Reshaping an antibody against Deferribacter acylphosphatase

The antibody Fv discussed here covers a helix, the loop that follows it and a nearby strand on acylphosphatase from Deferribacter. This surface mixes charged side chains with exposed hydrophobic ones. All structures and effects on binding come from computation, so they are informed guesses and not measurements.

Target sequence: MYKRLHAVVFGKVQGVGYRAFIYDKALSLGLKGFVKNLPDGTVEIEAEGDEIYLFQLLDKAKKGTPLTNVTNVDFKIYDDLKGYTTFKIAY

Starting antibody: VH: DVQLQESGPSLVKPSQTLSLTCSVTGDSITSDIWSWIRKFPGNRLEYMGYVYINGSAYYNPSLKSRISITRDTSKNQYYLDLNSVTTEDTATYYCANGELDYWGQGTLVTVSA VL: DIVLTQSPATLSVTPGNSVSLSCRASQSVYLYLHWYQQKSHESPRLLIKYALERASGIPSRFSGSGSGTDFTLSINSVETEDFGMYFCQQSLSNPGTFGGGTKLEIK

Predicted starting complex, target first:
């Protein structure tokens, strides 16, 4: 099932290489969309692709790296697609 | 290729602390979440807790006052301490990674006077 | 805690026949449902991850289906090495919980 994931990641997740980590995992899973820092200190992820890989990306997002501290991830899955063709680090 | 190996006593007396070690090879202990699971007689599995990538731990609320999970990154090992055991803690204890796709062989711990 | 209910508790089958094992969650776990096999005196082995994806090295006779609350593990043409316990496990919320298991045994 081709779906859209929207997630907001809380914790020590900005300025620690987190967006580059998400970018790498999303590319390896063949997902399209973006990852960006939000002004409130959170990280926004939006990804489109096969639903099974969206949940795998979400698990990687919850796990993070040794430099990060992910405390919570809010997410929703949508049927409507925005039609991303690449995965980008957005600003 | 990740491998996990449990070690520790096979017999523990009631009211004592059960202490187990998991030795991890093939991956750095800082690159994953590491779990303890136990299987009771009668095939019931219980997720006991884990140590997170940053070294903090999560404990199953049913065990929270009795359980401690720690790690030693220099030895690439993590540990289970379960205090004040009773005969109801008799089980096979497994270490595993966070996604539960790598498991140790398991170690039977009997709690008996 | 999210409760996983597996049925049947025991399933007797002649090798070569196909079977389906059920796991029902007390609330939606999306695709965060995984299937494990445990033979006597062995550690659990991951069969199906995220409800649908076979783990590495798992024969194609094993398949998973479902999402949300109702999940099925299917074994086509059961082989003698398939007998043992099967557990489902959810990873959506802590504590991760396991179903009570289904024993697959020779008829």
């Amino acid at each position: 099932m081709y779906k859209r994931l929207h997630a907001v990641v809380f914790g020590k997740v900005q300025g620690v290489g987190y967006r580059a980590f998400i970018y790498d995992k999303a590319l390896s899973l063949g997902l399209k969309g973006f990852v960006k820092n939000l002004p409130d200190g959170t990280v926004e992820i939006e990804a489109e692709g096969d639903e099974i890989y969206l949940f795998q990306l979400l698990d990687k997002a919850k796990k993070g790296t040794p430099l990060t501290n992910v405390t919570n991830v809010d997410f929703k899955i949508y049927d409507d697609l925005k039609g991303y063709t690449t995965f980008k680090i957005a600003y | 290729d990740v491998q996990l190996q449990e070690s520790g006593p096979s017999l523990v007396k009631p009211s004592q602390t059960l202490s187990l070690t998991c030795s991890v090879t093939g991956d750095s202990i800082t690159s994953d979440i590491w779990s303890w699971i136990r299987k009771f007689p009668g095939n019931r599995l219980e997720y006991m807790g884990y140590v997170y990538i940053n070294g903090s731990a999560y404990y199953n609320p049913s065990l929270k006052s009795r359980i401690s999970i720690t790690r030693d990154t220099s030895k690439n090992q993590y540990y289970l301490d379960l205090n004040s055991v009773t005969t109801e803690d008799t089980a096979t204890y497994y270490c595993a990674n966070g996604e539960l796709d790598y498991w140790g062989q398991g170690t039977l711990v009997t709690v008996s006077a | 805690d999210i409760v996983l209910t597996q049925s049947p508790a025991t399933l007797s089958v002649t090798p070569g026949n196909s079977v389906s094992l059920s796991c029902r969650a007390s609330q939606s776990v999306y695709l965060y449902l995984h299937w494990y096999q445990q033979k006597s005196h062995e550690s659990p082995r991951l069969l199906i991850k995220y409800a649908l994806e076979r783990a590495s090295g798992i024969p194609s006779r094993f398949s998973g289906s479902g999402s949300g609350t109702d999940f099925t593990l299917s074994i086509n043409s059961v082989e003698t090495e398939d007998f043992g316990m099967y557990f489902c496990q959810q990873s959506l919320s802590n504590p991760g919980t396991f179903g009570g298991g289904t024993k697959l045994e020779i008829k």

Numbering runs sequentially along each chain, without an antibody numbering scheme. Antibody residues are marked heavy-chain or light-chain, and the others belong to the target. Each mutant is made from and compared with the incumbent, the best design so far.

Is heavy-chain Glu99Thr with light-chain Leu92Tyr predicted to be affinity-enhancing, affinity-reducing or neutral?

Result: Strongly affinity-reducing, by prediction. Heavy-chain Glu99 in CDR-H3 forms a salt bridge with Lys60, which uncharged threonine cannot replace. Light-chain Leu92 in CDR-L3 only grazes Lys62 and Phe75, and tyrosine adds bulk there. The mutant has no reliable modelled placement, and either substitution could be responsible.

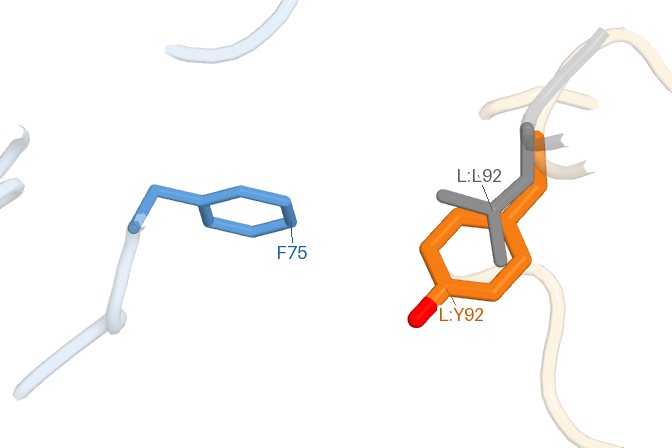
Light-chain Leu92Tyr near Phe75, with the old side chain gray, the new one orange and target residues blue. Throughout, dashed lines are the polar contacts of just the one model drawn; the text goes by what most predictions agree on, which may be fewer bonds.

Is predicted binding enhanced by light-chain Tyr32Leu and Tyr50Arg?

Result: No, it is greatly diminished. In the incumbent, these CDR-L1 and CDR-L2 tyrosines both lie against Phe55 and hydrogen-bond to Asp59, and light-chain Tyr50 also meets Ile52 and Gln56. Arginine could in principle pair with Asp59, but with both rings gone no dependable complex emerges.

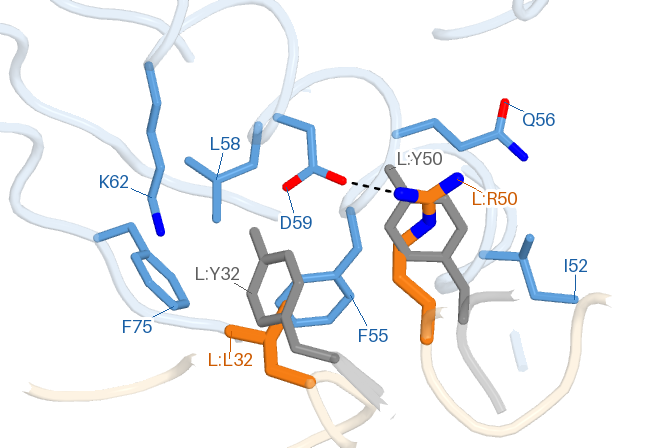
Light-chain Tyr32Leu and Tyr50Arg with target Ile52, Phe55, Gln56 and Asp59.

Would heavy-chain Asn54Ser with light-chain Tyr32Leu hurt how the antibody sticks to the target?

Result: No, the pair is predicted to help, and this mutant becomes the incumbent. Light-chain Leu32 still rests against Phe55 and Asp59, though without the hydrogen bond. Heavy-chain Ser54 in CDR-H2 gives up asparagine's hydrogen bond to Asn69 and just brushes Pro66 and Thr68.

Nearby, heavy-chain Ile33 gains contact with Lys63 and Thr65, and heavy-chain Tyr52 with Pro66, while heavy-chain Asp32 loses its salt bridge to Lys63. A better seat on the target loop may outweigh the lost polar bonds, but neither substitution can be credited alone.

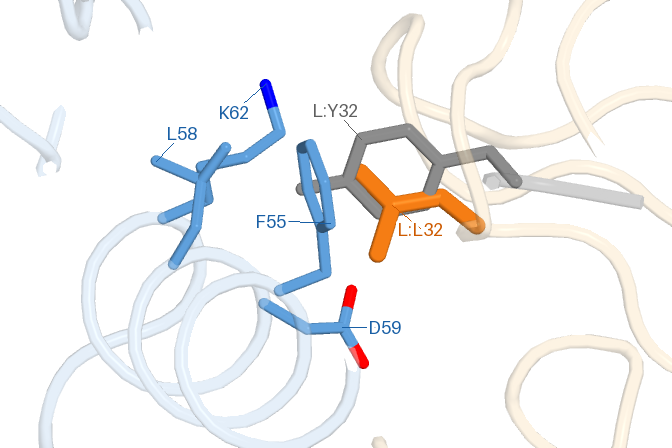
Light-chain Tyr32Leu with target Phe55, Leu58, Asp59 and Lys62.

True or false: light-chain Tyr30Phe and Leu92Ile make the antibody a weaker predicted binder.

Result: True, much weaker. Light-chain Tyr30 leans on Phe55 and Phe75, while light-chain Leu92 now contacts Phe75 and hydrogen-bonds to Lys62 through its backbone. Removing a hydroxyl and moving a branch look like mild changes, yet the mutant cannot be placed with confidence. The contacts do not explain why.

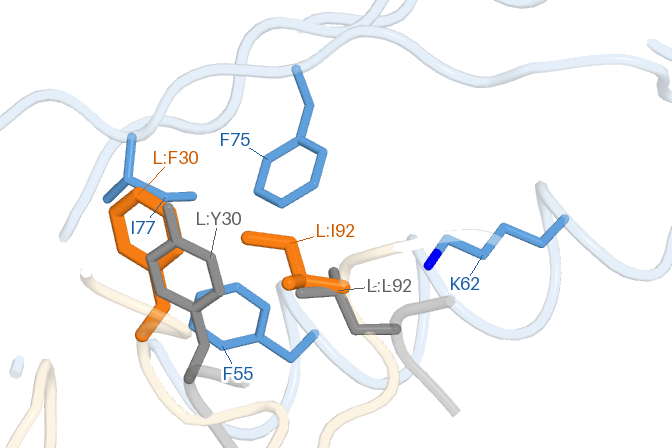
Light-chain Tyr30Phe and Leu92Ile with target Phe55, Lys62 and Phe75.

Do light-chain Leu32Met and Tyr50Gln leave the predicted affinity intact?

Result: No, it drops sharply. Methionine keeps the hydrophobic character that leucine presents to Phe55. Glutamine could still donate a hydrogen bond to Asp59, but lacks the ring that lies across Gln56 and Asp59. No trustworthy binding mode remains, perhaps because flexible side chains replace more rigid ones.

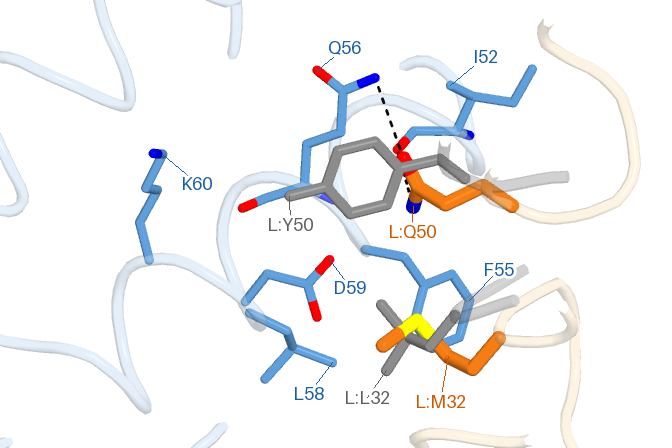
Light-chain Leu32Met and Tyr50Gln with target Phe55, Gln56 and Asp59.

How should heavy-chain Ile33Thr with light-chain Tyr50Ile be classified: affinity-enhancing, affinity-reducing or neutral?

Result: Affinity-reducing, by a wide predicted margin. Threonine offers less hydrophobic surface to Lys63 and Thr65 than the CDR-H1 isoleucine does, and isoleucine in the light chain cannot hydrogen-bond to Asp59 as tyrosine does. With both chains altered, the antibody's position becomes uncertain.

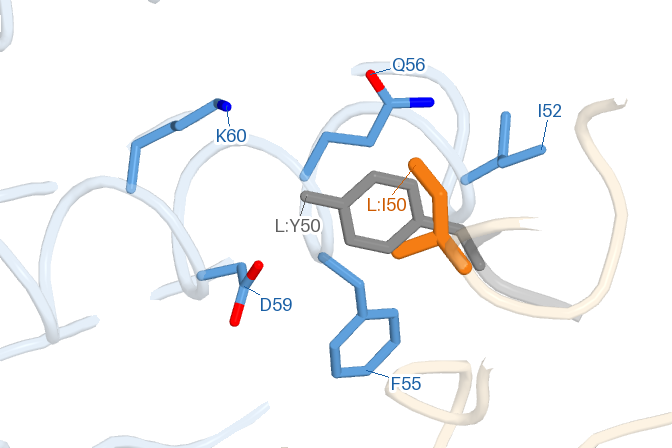
Light-chain Tyr50Ile laid onto the incumbent's pose, with target Phe55, Gln56 and Asp59.

Do heavy-chain Glu99Asp and light-chain Glu53Gln enhance binding?

Result: Yes, predicted binding is enhanced, and both carry forward in the new incumbent. The shorter heavy-chain Asp99 keeps the salt bridge with Lys60, although it sits close to the like-charged Asp59. Light-chain Gln53 in CDR-L2 keeps the hydrogen bond to Gln56 and adds contact with Ile52. A neutral amide may suit that hydrophobic neighbour better than a carboxylate, but the two effects cannot be separated.

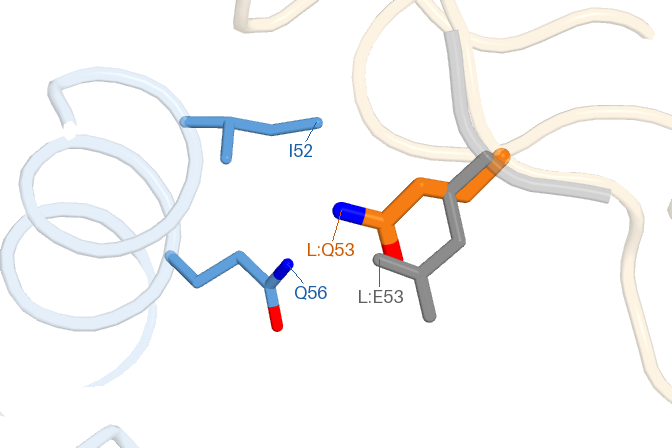
Light-chain Glu53Gln with target Ile52 and Gln56.

Would heavy-chain Ile53Pro hurt the antibody's hold on the target?

Result: Yes, it is predicted to hurt. Heavy-chain Ile53 sits against Pro66 and shares a backbone-to-backbone hydrogen bond with it. Proline keeps the contact but loses the bond, presumably because it has no amide hydrogen to donate. Contacts with Thr65 and Ile52 also disappear elsewhere, and a new salt bridge from heavy-chain Asp99 to Lys63 does not compensate.

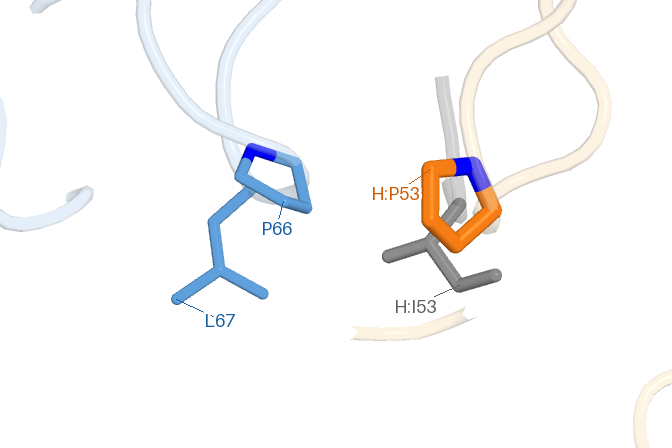
Heavy-chain Ile53Pro with target Pro66 and Leu67.

True or false: heavy-chain Tyr52Ser together with Ile53Pro weakens binding.

Result: True, the predicted binding is far weaker. Heavy-chain Tyr52 hydrogen-bonds to the backbone of Lys63 and Val70 and lies along Thr65, Pro66, Thr68 and Asn69. Serine makes no lasting contact, and proline again forfeits the bond to Pro66. New salt bridges to Lys63 do not rescue the mutant. The fall is larger than with proline alone, suggesting that the tyrosine anchors this loop.

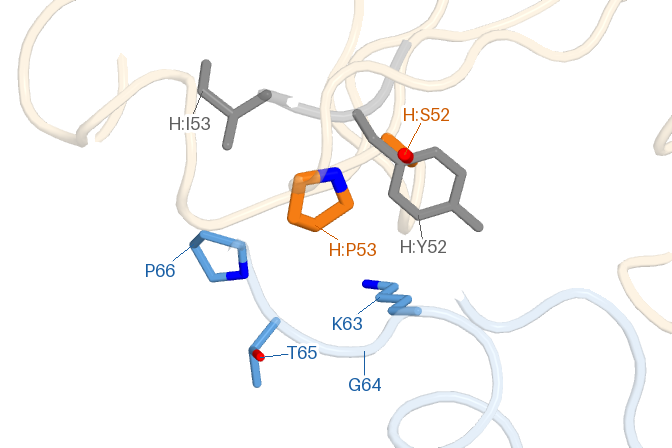
Heavy-chain Tyr52Ser and Ile53Pro with target Lys63, Thr65 and Pro66, the old antibody laid onto the new pose.

Does affinity stay intact with heavy-chain Ile33Ala and Gly98Lys?

Result: No, predicted affinity drops. Alanine loses Thr65 and scarcely reaches Lys63. The new CDR-H3 lysine presses against Lys63, which glycine only skims, bringing positive charges together. Heavy-chain Asp32 regains its salt bridge, but heavy-chain Tyr52 loses its hold on Lys63, Pro66 and Thr68, which may matter more.

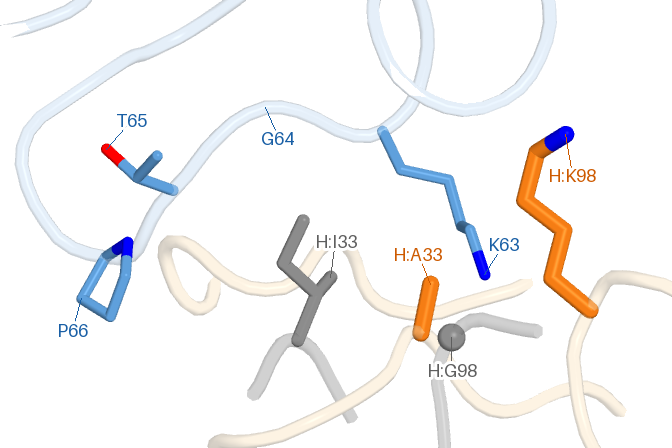
Heavy-chain Ile33Ala and Gly98Lys with target Lys63, Thr65 and Pro66.

Does heavy-chain Asp32Phe with light-chain Leu52Met count as affinity-enhancing, affinity-reducing or neutral?

Result: It is predicted to be severely affinity-reducing. In the incumbent, heavy-chain Asp32 lightly touches Pro66 and light-chain Leu52 rests on Ile52. The mutant binds in a different modelled orientation, with phenylalanine grazing Asp79 and methionine finding no steady partner. Such modest original contacts do not explain the shift.

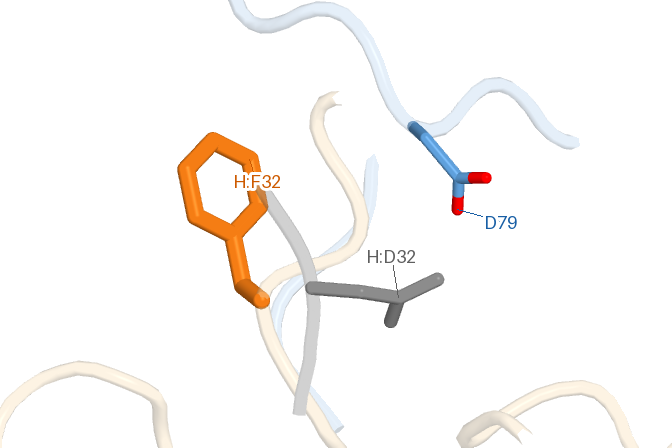
Heavy-chain Asp32Phe near target Asp79, the old antibody laid onto the new pose.

Is binding enhanced by heavy-chain Tyr52Phe and Ser56Lys?

Result: No, it is expected to be much diminished. Phenylalanine still meets Thr65 and Pro66, but tyrosine's hydrogen bonds to the target backbone vanish, as does contact with Thr68 and Asn69. Lysine hardly reaches Asn69, against which serine nestles, and heavy-chain Ile53 loses its bond to Pro66. The missing hydroxyl is a plausible cause, though the long lysine may share the blame.

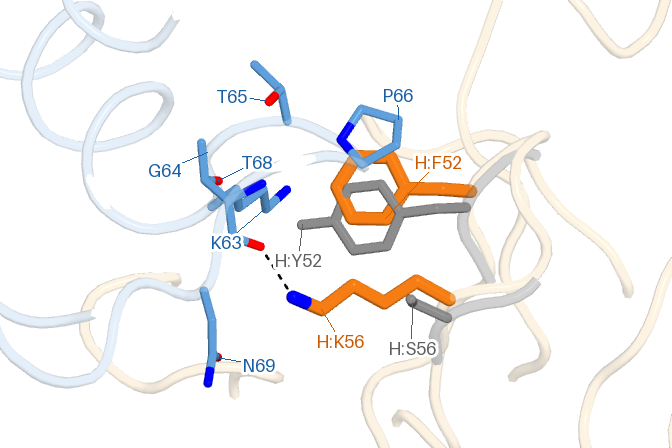
Heavy-chain Tyr52Phe and Ser56Lys with target Lys63, Thr65, Pro66 and Asn69, the old antibody laid onto the new pose.

Would light-chain Tyr50Leu and Ser91Tyr hurt binding?

Result: Yes, they are predicted to hurt badly. Both original residues hydrogen-bond to Asp59. Leucine has no hydroxyl to offer, and tyrosine carries its hydroxyl much farther out than the CDR-L3 serine does. The modelling settles on no clear complex, possibly because Asp59 is left without these partners.

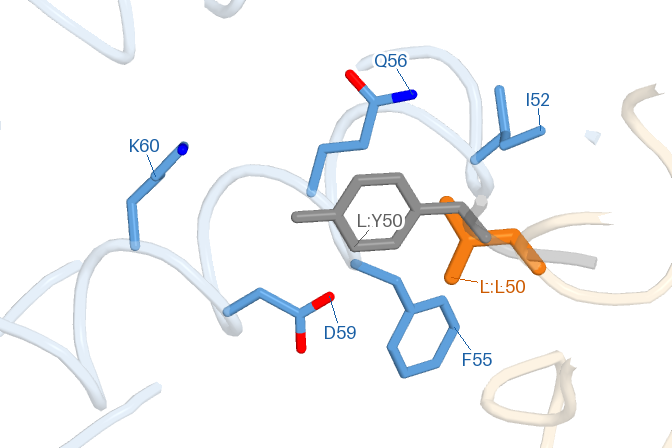
Light-chain Tyr50Leu with target Phe55, Gln56, Asp59 and Lys60.

True or false: heavy-chain Ser56Glu with light-chain Tyr50Lys makes a weaker binder.

Result: True, far weaker by prediction. Glutamate puts bulk and charge beside Asn69. Lysine might attract Asp59, but it gives up the ring and brings positive charge near Lys60. No reliable placement is found, so, as with arginine earlier, nothing suggests that charge can stand in for this tyrosine.

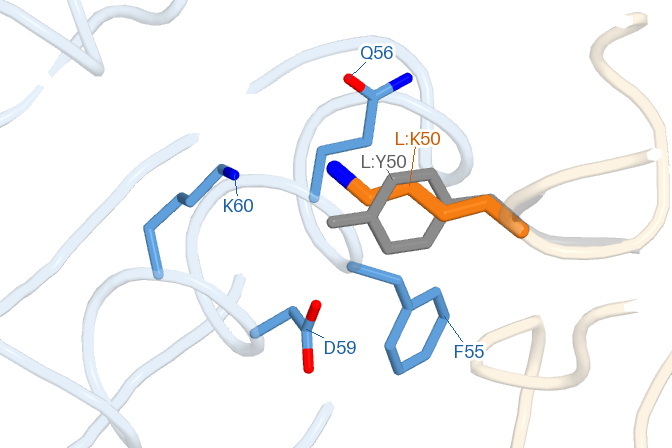
Light-chain Tyr50Lys laid onto the incumbent's pose, with target Gln56, Asp59 and Lys60.

Do heavy-chain Tyr52Ile and Ile53Val leave affinity intact?

Result: No, computed affinity falls steeply. Valine is a shorter isoleucine and could in principle keep the backbone bond to Pro66. Isoleucine, however, has neither tyrosine's reach along the loop nor its hydroxyl, making that substitution the likelier reason that the complex is no longer well defined.

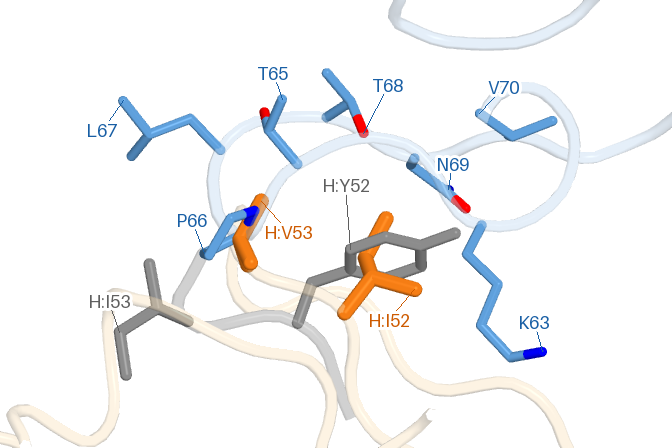
Heavy-chain Tyr52Ile and Ile53Val laid onto the incumbent's pose, with target Lys63, Pro66, Asn69 and Val70.

Are light-chain Tyr30Trp and Leu32Lys together affinity-enhancing, affinity-reducing or neutral?

Result: Heavily affinity-reducing, as modelled. Tryptophan puts a larger ring beside Phe55 and Phe75, and lysine replaces a hydrophobic contact with Phe55 by a charged side chain. Crowding or burial of that charge could outweigh any attraction to Asp59, but the mutant's position is too uncertain to tell.

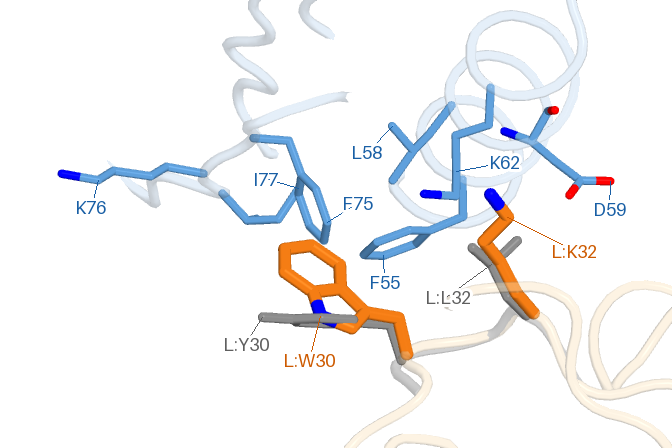
Light-chain Tyr30Trp and Leu32Lys laid onto the incumbent's pose, with target Phe55, Asp59 and Phe75.

Is binding enhanced by light-chain Leu31Phe?

Result: Yes, it is predicted to be enhanced, and the mutant becomes the incumbent. This CDR-L1 residue touches Glu51, Ile52 and Phe55 both before and after. The gain belongs to this substitution alone, and may reflect a broader ring covering the same patch more fully.

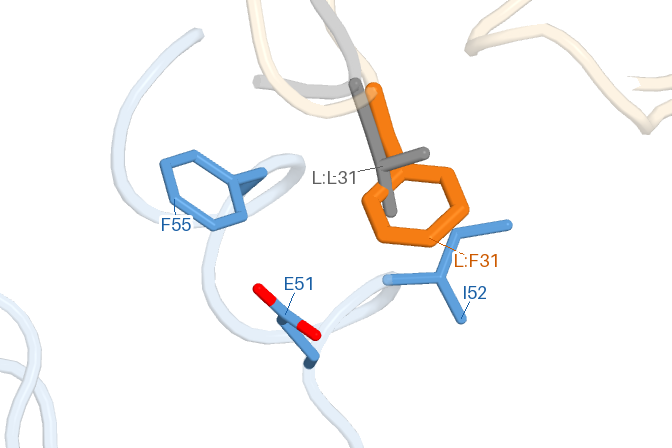
Light-chain Leu31Phe with target Glu51, Ile52 and Phe55.

This last incumbent is the best design overall, with a confidently modelled interface and far better predicted binding than the start. It carries heavy-chain Asn54Ser and Glu99Asp, and light-chain Leu31Phe, Tyr32Leu and Glu53Gln.

Final antibody: VH: DVQLQESGPSLVKPSQTLSLTCSVTGDSITSDIWSWIRKFPGNRLEYMGYVYISGSAYYNPSLKSRISITRDTSKNQYYLDLNSVTTEDTATYYCANGDLDYWGQGTLVTVSA VL: DIVLTQSPATLSVTPGNSVSLSCRASQSVYFLLHWYQQKSHESPRLLIKYALQRASGIPSRFSGSGSGTDFTLSINSVETEDFGMYFCQQSLSNPGTFGGGTKLEIK

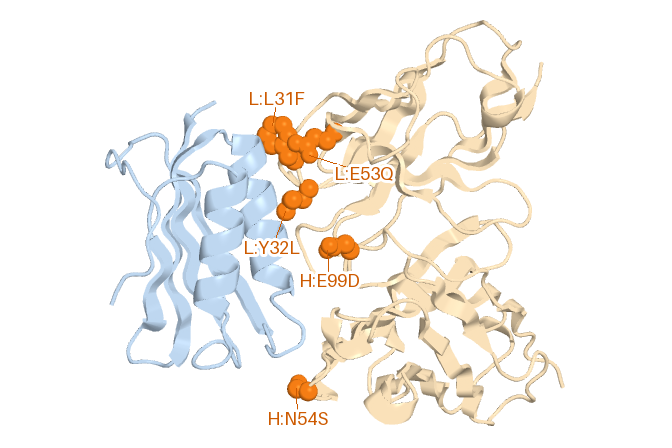
The final complex, with the target pale blue, the antibody pale orange and side chains that differ from the start as orange spheres.

What does this target want from a binder? Along the helix and strand, the predictions favor hydrophobic cover for Ile52, Phe55 and Phe75, supplied by light-chain Tyr30, Phe31, Leu32, Leu52 and Leu92. They favor hydroxyls for Asp59 from light-chain Tyr50 and Ser91, a neutral amide for Gln56 from light-chain Gln53, and a short acid for Lys60 from heavy-chain Asp99.

On the loop, they favor heavy-chain Tyr52 bonding to the target backbone, with heavy-chain Ile33 and Ile53 providing hydrophobic contact and heavy-chain Ser54 and Ser56 staying small. They disfavor proline at heavy-chain position 53, and extra salt bridges to Lys63 never make up for a looser fit on the loop. Every mutant that replaces heavy-chain Tyr52 or light-chain Tyr50, or introduces lysine or arginine, fares worse, although each also carries a second substitution.